# Substitutions in a nanobody against a DUF1801 domain-containing protein

The target is a DUF1801 domain-containing protein from Bacteroidota.

Target sequence, possibly a single domain of the protein: MLNAVDSFYFKQPEPNQSCLLALRDFILQQDTRITESLKWGTPCFSFRNRMFCFLALTKAPQVPYLLLVEGHRIEHPLLEVGTRKRMKSLTIDPTQDLPFAPIQDILDATLHLYQSGQIKSK

Starting nanobody, numbered sequentially along the chain: QWQLVESGGGLVQAGGSLRLSCTASGFTGRIILMGWYRQTAGNEREWVALIFSNGNSGYADSVKGRFTISRDNAKNTVYLQMNSLKPEDTAVYYCTALNIPSRSRARKYWGQGTPVTVSS

In silico complex, binder last:
């Protein structure tokens, strides 16, 4: 049975589909308490019912990016603010090796906010 | 050297059943998902069923309720139980695996295909 979240991934063309699926798997590996849902048409990852990250696509060209909900609390050279006040993004080139070292650093920093209780669970 | 070896295809009458299997070997790194696509002459490969390493699965609407995908993680083998087969299920069935070798780009790998013919 295909749920709405899986439908998002499976309808993406390559190379985006494989990239997004790899990022999904990597995010879910970080903590068994992470859950995934579809919010505003895009995959959203939560820790104890608090959203921490989205996987999304830019518009033209469509390129994967991570969107960090508490980005304003995280500093990293590769995080982009754009016009956002709270969130920050990391664009991922799906045609290159995944930058797992910086992704890991960013996920550690953002999840720590939730795991330590700085961001209270629901 | 990686391999995806399919088996179980053949000729069957409409309403019949077949069980496909695919064994992955020689991959380094994590196999994130395995599954099945199919292709008819002159058309692109189309998704049939996929299964993630955690057991979550998904099916194309055209096969939902008739096909069941399963995985033996110890053997890196996936199975496709195909029941209530229809002539429109006639295709070459390809096993696929999505693999991330040693923190490189995730890539889909493909088997050589196993033909399935469903006669009316």
């Amino acid at each position: 049975m295909l749920n709405a979240v899986d439908s998002f991934y499976f309808k993406q063309p390559e190379p985006n589909q494989s990239c997004l699926l790899a990022l999904r798997d990597f995010i879910l590996q970080q903590d068994t308490r992470i859950t995934e849902s579809l919010k505003w048409g895009t995959p959203c990852f939560s820790f104890r019912n608090r959203m921490f990250c989205f996987l999304a696509l830019t518009k033209a060209p469509q390129v994967p990016y991570l969107l960090l909900v508490e980005g304003h609390r995280i500093e990293h050279p590769l995080l982009e603010v754009g016009t956002r006040k709270r969130m920050k993004s990391l664009t991922i080139d799906p045609t290159q090796d995944l930058p797992f070292a910086p992704i890991q650093d960013i996920l550690d920093a953002t999840l720590h906010l939730y795991q330590s209780g700085q961001i209270k669970s629901k | 050297q990686w391999q995806l070896v399919e088996s179980g295809g053949g000729l069957v009458q409409a309403g019949g059943s077949l069980r496909l299997s695919c064994t992955a070997s020689g991959f380094t790194g994590r196999i994130i998902l395995m599954g099945w696509y199919r292709q008819t002459a002159g058309n692109e490969r189309e998704w049939v069923a996929l299964i993630f390493s955690n057991g979550n699965s998904g099916y194309a609407d055209s096969v939902k309720g008739r096909f069941t995908i399963s995985r033996d993680n110890a053997k890196n083998t996936v199975y496709l139980q195909m029941n209530s087969l229809k002539p429109e299920d006639t295709a070459v069935y390809y096993c696929t695996a999505l693999n991330i070798p040693s923190r490189s780009r995730a890539r889909k790998y493909w088997g050589q295909g196993t033909p399935v013919t469903v006669s009316s």

The structures and binding effects described here are computed rather than measured, and are best read as plausible estimates.

## Step 1: R105L

Arg105, in the nanobody's CDR3, lies against target Gln96 and makes a backbone hydrogen bond to target Asp97. With leucine in its place, predicted binding is essentially unchanged, and the starting design remains the baseline.

Leu105 keeps the hydrogen bond, which needs no particular side chain, but gives up the Gln96 contact. Elsewhere, binder Arg30 stops packing against target Asp25. Neither loss appears to cost much in this pose.

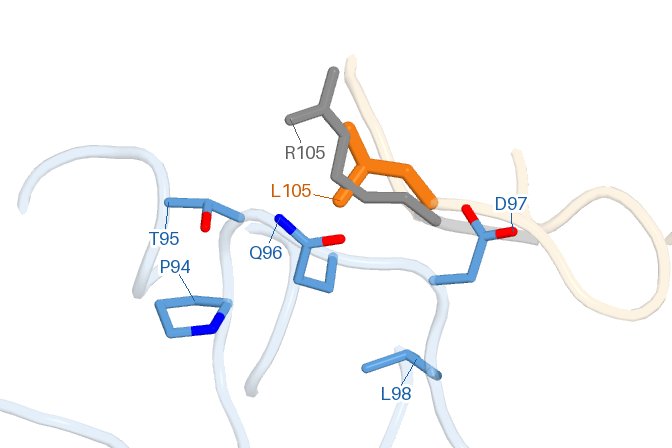
R105L beside target Gln96 and Asp97, with the old side chain in gray, the new one in orange and target residues in blue. Only one of the repeated predictions is pictured each time, with dashes for its possible hydrogen bonds; the text counts only contacts that most of the models share.

## Step 2: R105E

The same arginine, next to target Gln96 and Asp97, becomes glutamate, reversing its charge. Predicted affinity is much lower, and Arg105 stays.

The complex no longer has a reliable modelled arrangement, so no new contacts can be assigned. Since neutral leucine is tolerated, repulsion between glutamate and target Asp97 is a likelier cause than the mere loss of positive charge.

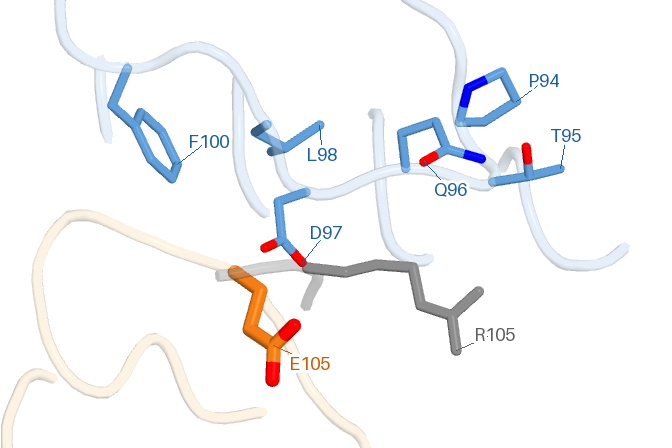
R105E with the target segment from Pro94 to Leu98 and target Phe100.

## Step 3: F52L

In CDR2, binder Phe52 rests against Phe10 and Leu21, both in helical parts of the target. Leucine replaces its aromatic ring with a smaller aliphatic group. Predicted binding is improved, and F52L enters the baseline.

Leu52 keeps the contact with Phe10 and no longer reaches Leu21. The contacts alone do not explain the gain, though leucine may fit this hydrophobic patch more easily than a rigid ring does.

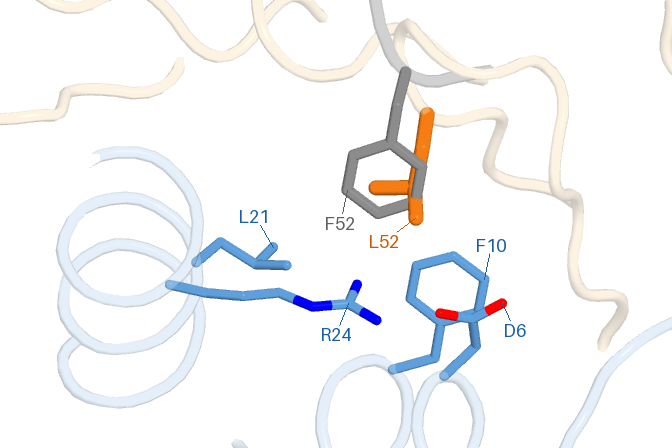
F52L among target Asp6, Phe10, Leu21 and Arg24.

## Step 4: L52I

Binder Leu52, in contact with target Phe10, is exchanged for its isomer isoleucine. This leaves predicted affinity about the same, so the baseline keeps leucine.

Ile52 also meets Phe10. The site seems indifferent to where the side chain branches when size and hydrophobicity are preserved.

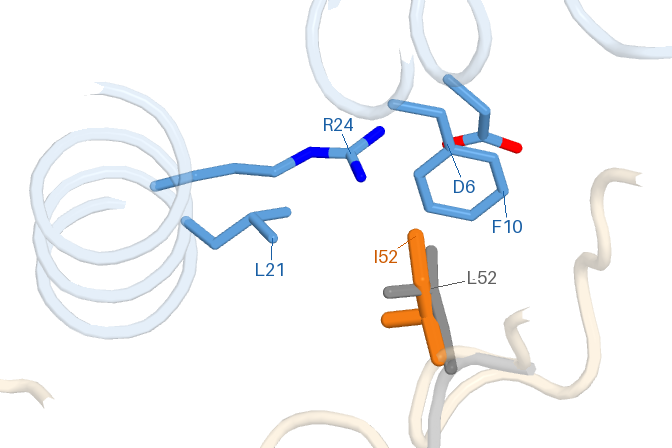
L52I near target Phe10 and Leu21.

## Step 5: L33V

Leu33, in the binder's CDR1, only grazes target Phe10 and Leu21. Shortening it to valine is computed to be unfavorable, and Leu33 is retained.

Val33 actually sits more fully against Leu21, although the faint contact with Phe10 disappears, so the contacts offer no clear explanation. Leucine's longer reach may help fill the space between the binder's loops and the target.

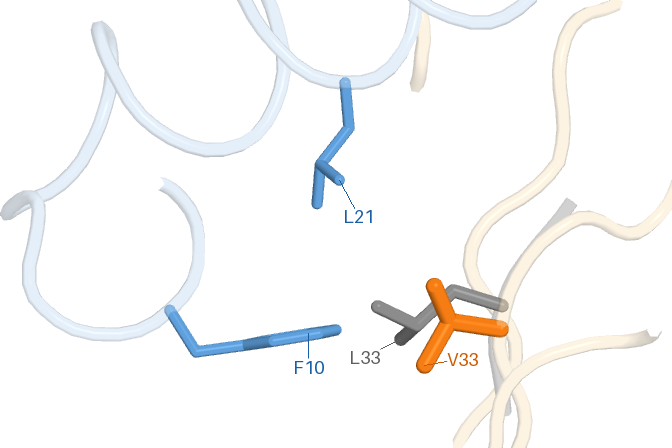
L33V with target Phe10 and Leu21.

## Step 6: L52T

Threonine, small and bearing a hydroxyl, takes the place of binder Leu52 against target Phe10. Predicted binding is reduced, and the substitution is dropped.

Thr52 still touches Phe10, so the difference probably lies in the quality of the contact. Threonine branches at the same carbon as the tolerated isoleucine, which points to its smaller size or its polarity as the drawback.

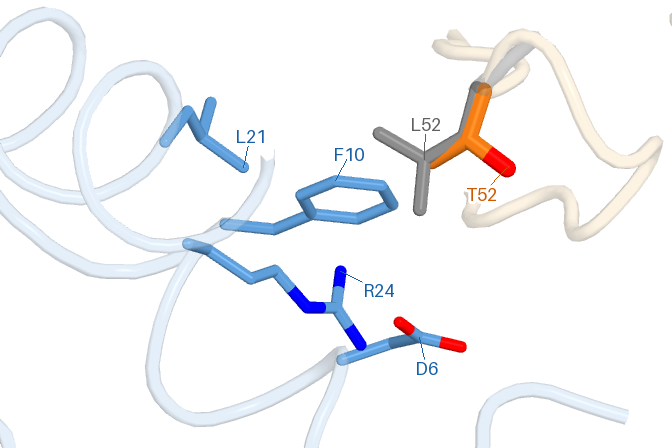
L52T with target Asp6, Phe10, Leu21 and Arg24.

## Step 7: R105N

In the current baseline, binder Arg105 lies along target Asp97, forms a salt bridge with it and donates a hydrogen bond to the backbone of target Thr95. It is changed to asparagine. Predicted affinity is lower, and the baseline keeps arginine.

Asn105 remains against Asp97 but makes neither polar interaction. In this pose, the shorter, neutral side chain apparently gains nothing to offset those losses.

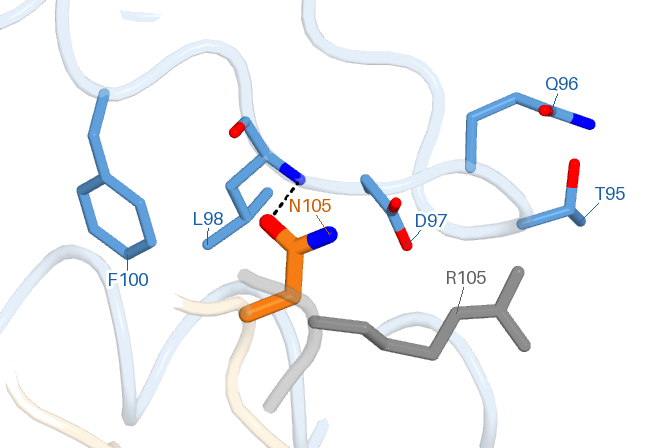
R105N beside target Thr95, Gln96, Asp97, Leu98 and Phe100.

## Step 8: R30K

Binder Arg30, in CDR1, forms a salt bridge with Asp25 on a target helix. When lysine replaces it, predicted binding is practically unchanged, and Arg30 stays in the baseline.

Lys30 preserves the salt bridge and also lies against Asp25. The positive charge seems to matter more than the group that carries it.

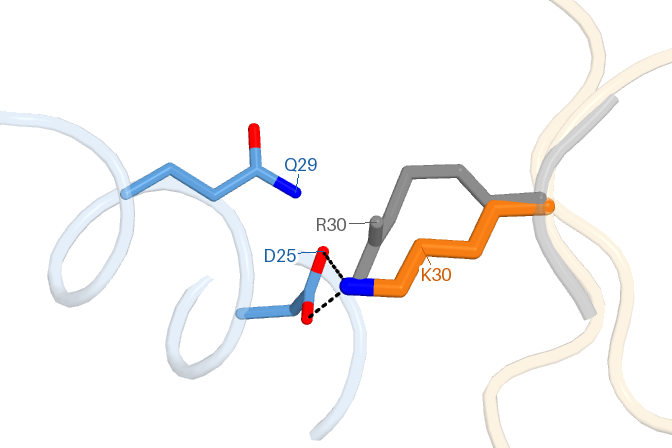
R30K with target Asp25 and Gln29.

## Step 9: L33D

Aspartate is substituted for binder Leu33, which lightly brushes target Phe10 and Leu21. The change is computed to be unfavorable and is not carried forward.

Asp33 makes only a glancing contact with Leu21, and binder Lys108 loses its hydrogen bond to target Gln17. A carboxylate is probably costly to strip of water beside this nonpolar patch. Together with the valine result, this suggests that the position prefers a hydrophobic side chain of leucine's length.

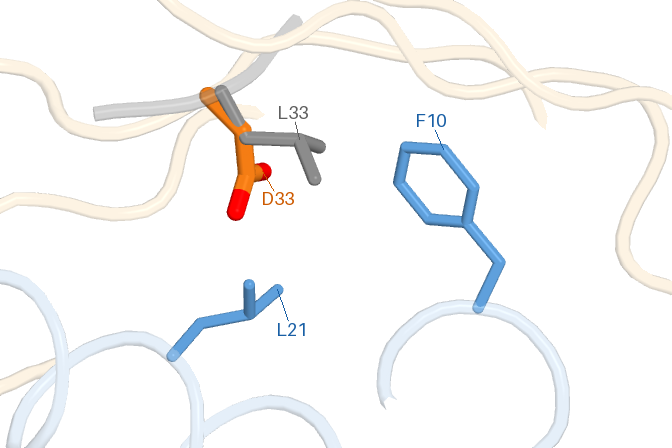
L33D near target Phe10 and Leu21.

## Step 10: K108L

In CDR3, binder Lys108 rests against target Glu14, pairs with its charge and hydrogen-bonds to target Gln17. It is replaced by leucine. Predicted binding is sharply reduced, and the baseline stands.

The variant cannot be placed on the target with confidence. Leucine can supply neither the salt bridge nor the side-chain hydrogen bond, which suggests that these interactions help anchor CDR3.

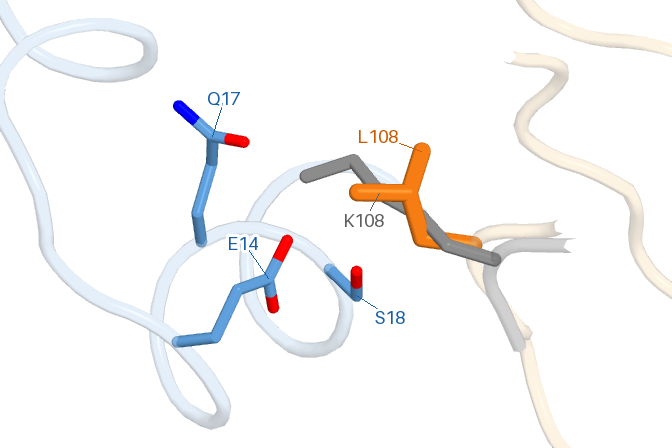
K108L with target Glu14, Gln17 and Ser18.

## Step 11: I32R

Ile32, in the binder's CDR1, sits against target Leu21 and Asp25. Arginine puts a long, charged side chain in its place. The result is a far lower predicted affinity, so Ile32 is kept.

No dependable binding geometry emerges. Although Asp25 offers a possible charge partner, binder Arg30 already engages it. Another arginine may crowd that pair while removing a compact hydrophobic contact with Leu21.

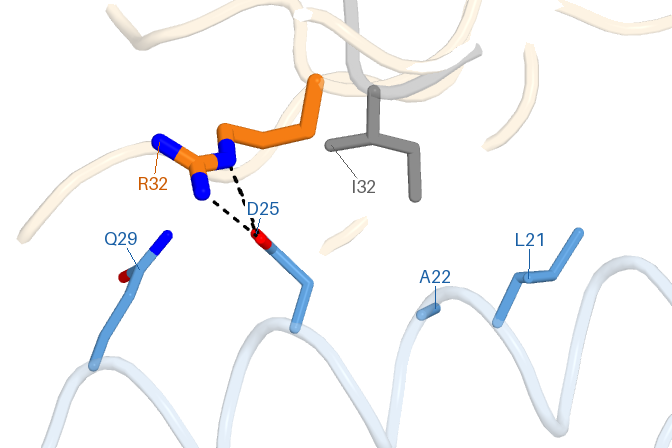
I32R among target Leu21, Ala22, Asp25 and Gln29.

## Step 12: K108R

Binder Lys108, with its salt bridge to target Glu14 and hydrogen bond to target Gln17, becomes arginine. The substitution is computed to be favorable and joins F52L in the baseline.

Arg108 packs less against Glu14, but it keeps both polar interactions and adds a hydrogen bond to target Ser18. Its broad guanidinium group can donate hydrogen bonds in several directions, which likely suits this cluster of acceptors better than lysine's amino group.

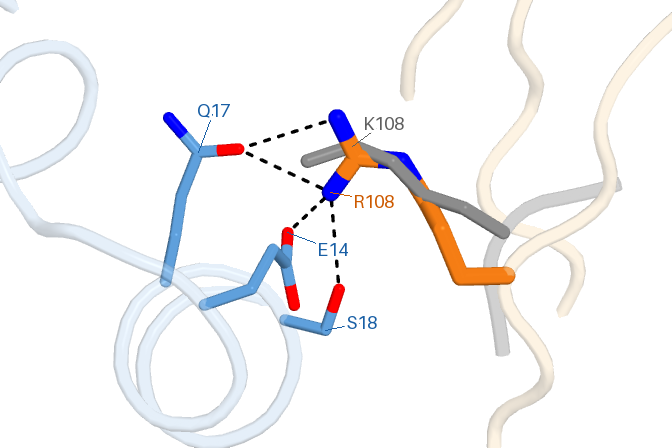
K108R beside target Glu14, Gln17 and Ser18.

## Step 13: R30Y

Tyrosine replaces binder Arg30, the salt-bridge partner of target Asp25. Predicted binding is greatly reduced, and arginine remains.

Tyr30 lies against Asp25 but cannot pair with its charge. Nearby, binder Ile32 loses its packing with target Leu21, as does binder Leu33 with target Phe10. Given that lysine is tolerated, the salt bridge plausibly holds CDR1 where its hydrophobic residues can reach the target.

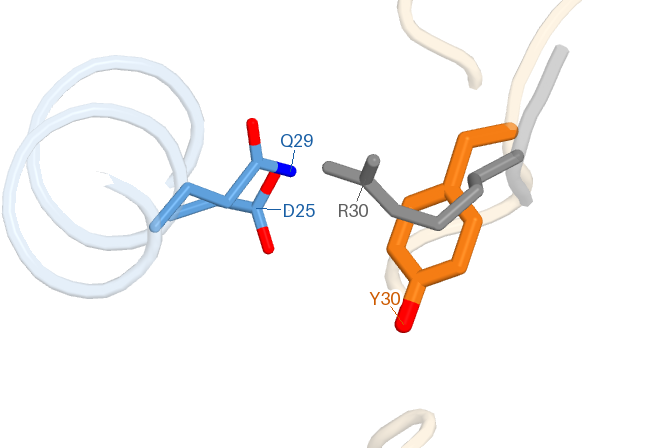
R30Y near target Asp25 and Gln29.

## Step 14: S104I

Ser104, in the binder's CDR3, makes only marginal contact with target Phe100. With the larger, nonpolar isoleucine there, predicted binding is effectively unchanged, and the baseline retains serine.

Ile104 nestles against target Phe26, Leu98 and Phe100. Why these contacts bring no gain is unclear; a cost in loop conformation may cancel the benefit of burying more hydrophobic surface.

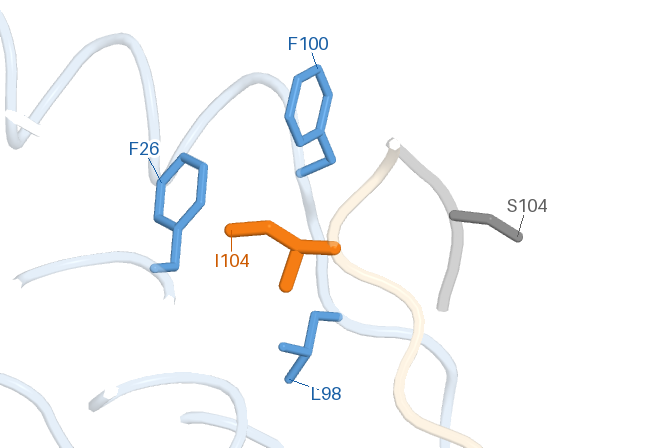
S104I with target Phe26, Leu98 and Phe100, the old binder superimposed on the new pose.

## Step 15: R105N

In the baseline carrying F52L and K108R, binder Arg105 lies against target Asp97 and forms a salt bridge with it. Asparagine is substituted again. Predicted affinity is higher, and R105N is carried forward.

Asn105 now contacts target Asp97, Leu98 and Phe100 and hydrogen-bonds to the backbone of Leu98. These gains appear to outweigh the loss of the salt bridge and of packing between binder Asn56 and target Asp6.

The same substitution is computed to be unfavorable in step 7, and the two backgrounds differ only by K108R. Arg108 may position CDR3 so that a short side chain at 105 can reach the target backbone. Arg105 also has less to lose here, since it lacks its earlier hydrogen bond to target Thr95.

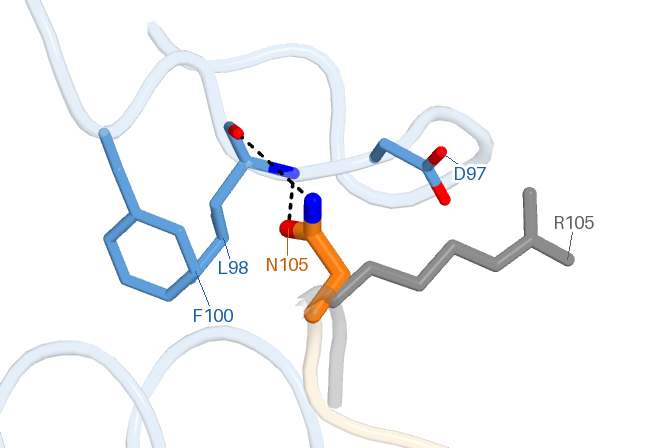
R105N with target Asp97, Leu98 and Phe100.

## Step 16: L98F

The binder's own Leu98, in CDR3, fits against target Ser18 and Leu21. Enlarging it to phenylalanine is computed to be strongly unfavorable, and leucine is kept.

Phe98 touches the same target residues, while binder Asn105 loses its contact with target Phe100. That small difference hardly accounts for so large an effect. The ring may be too bulky for the space against the helix and so displace CDR3.

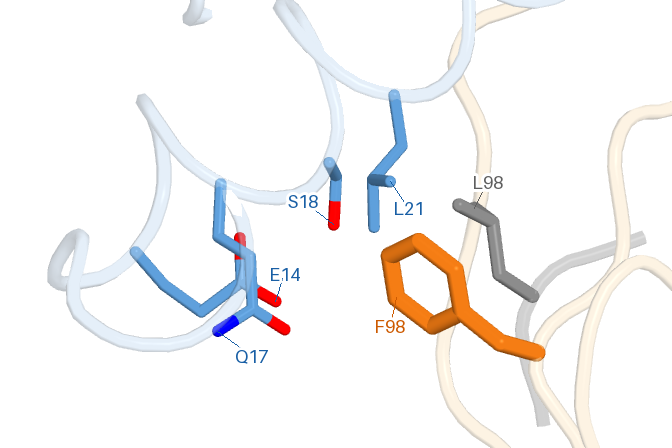
L98F among target Glu14, Gln17, Ser18 and Leu21.

## The design with F52L, K108R and R105N

The best design carries F52L, K108R and R105N. Its predicted binding is greatly improved over that of the starting nanobody, and its interface is modelled with confidence.

Final sequence: QWQLVESGGGLVQAGGSLRLSCTASGFTGRIILMGWYRQTAGNEREWVALILSNGNSGYADSVKGRFTISRDNAKNTVYLQMNSLKPEDTAVYYCTALNIPSRSNARRYWGQGTPVTVSS

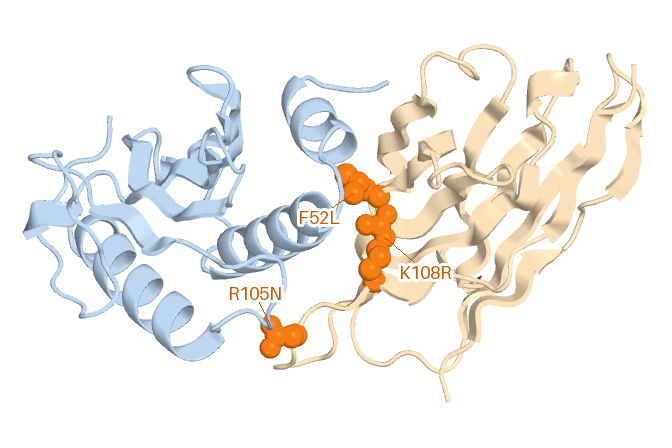
The whole final complex, with the target in pale blue, the binder in pale orange and the side chains introduced by F52L, R105N and K108R as orange spheres.

## What this target wants from a binder

The predictions favor a hydrophobic center of well-matched size. Binder Trp47, Leu50 and Leu52 cover target Phe10, binder Ile32 and Leu98 meet target Leu21, and binder Leu33 spans both. Binder Ile100 extends this surface over target Ala22 and Asp25. Where alternatives are tested, medium-sized aliphatic side chains fare best: isoleucine at 32, leucine at 33 and 98, and leucine or isoleucine at 52.

Around that center, the predictions favor positive charges facing the target's carboxylates. Arginine or lysine at binder position 30 pairs with target Asp25, and arginine at 108 pairs with target Glu14 while hydrogen-bonding to Gln17 and Ser18. Binder Asn56 adds a hydrogen bond to target Asp6, though its importance is untested. At 105, asparagine is preferred only in the background with Arg108, where it reaches the backbone of target Leu98.

The predictions disfavor uncharged replacements such as tyrosine at 30 or leucine at 108, and glutamate at 105 near target Asp97. They also disfavor the charged or polar residues tried at 32, 33 and 52, a shorter side chain at 33, and phenylalanine at 52 or especially 98. Extra hydrophobic contact at 104 brings no computed benefit, so the fit and chemistry of each side chain appear to matter more than how much of the target it touches.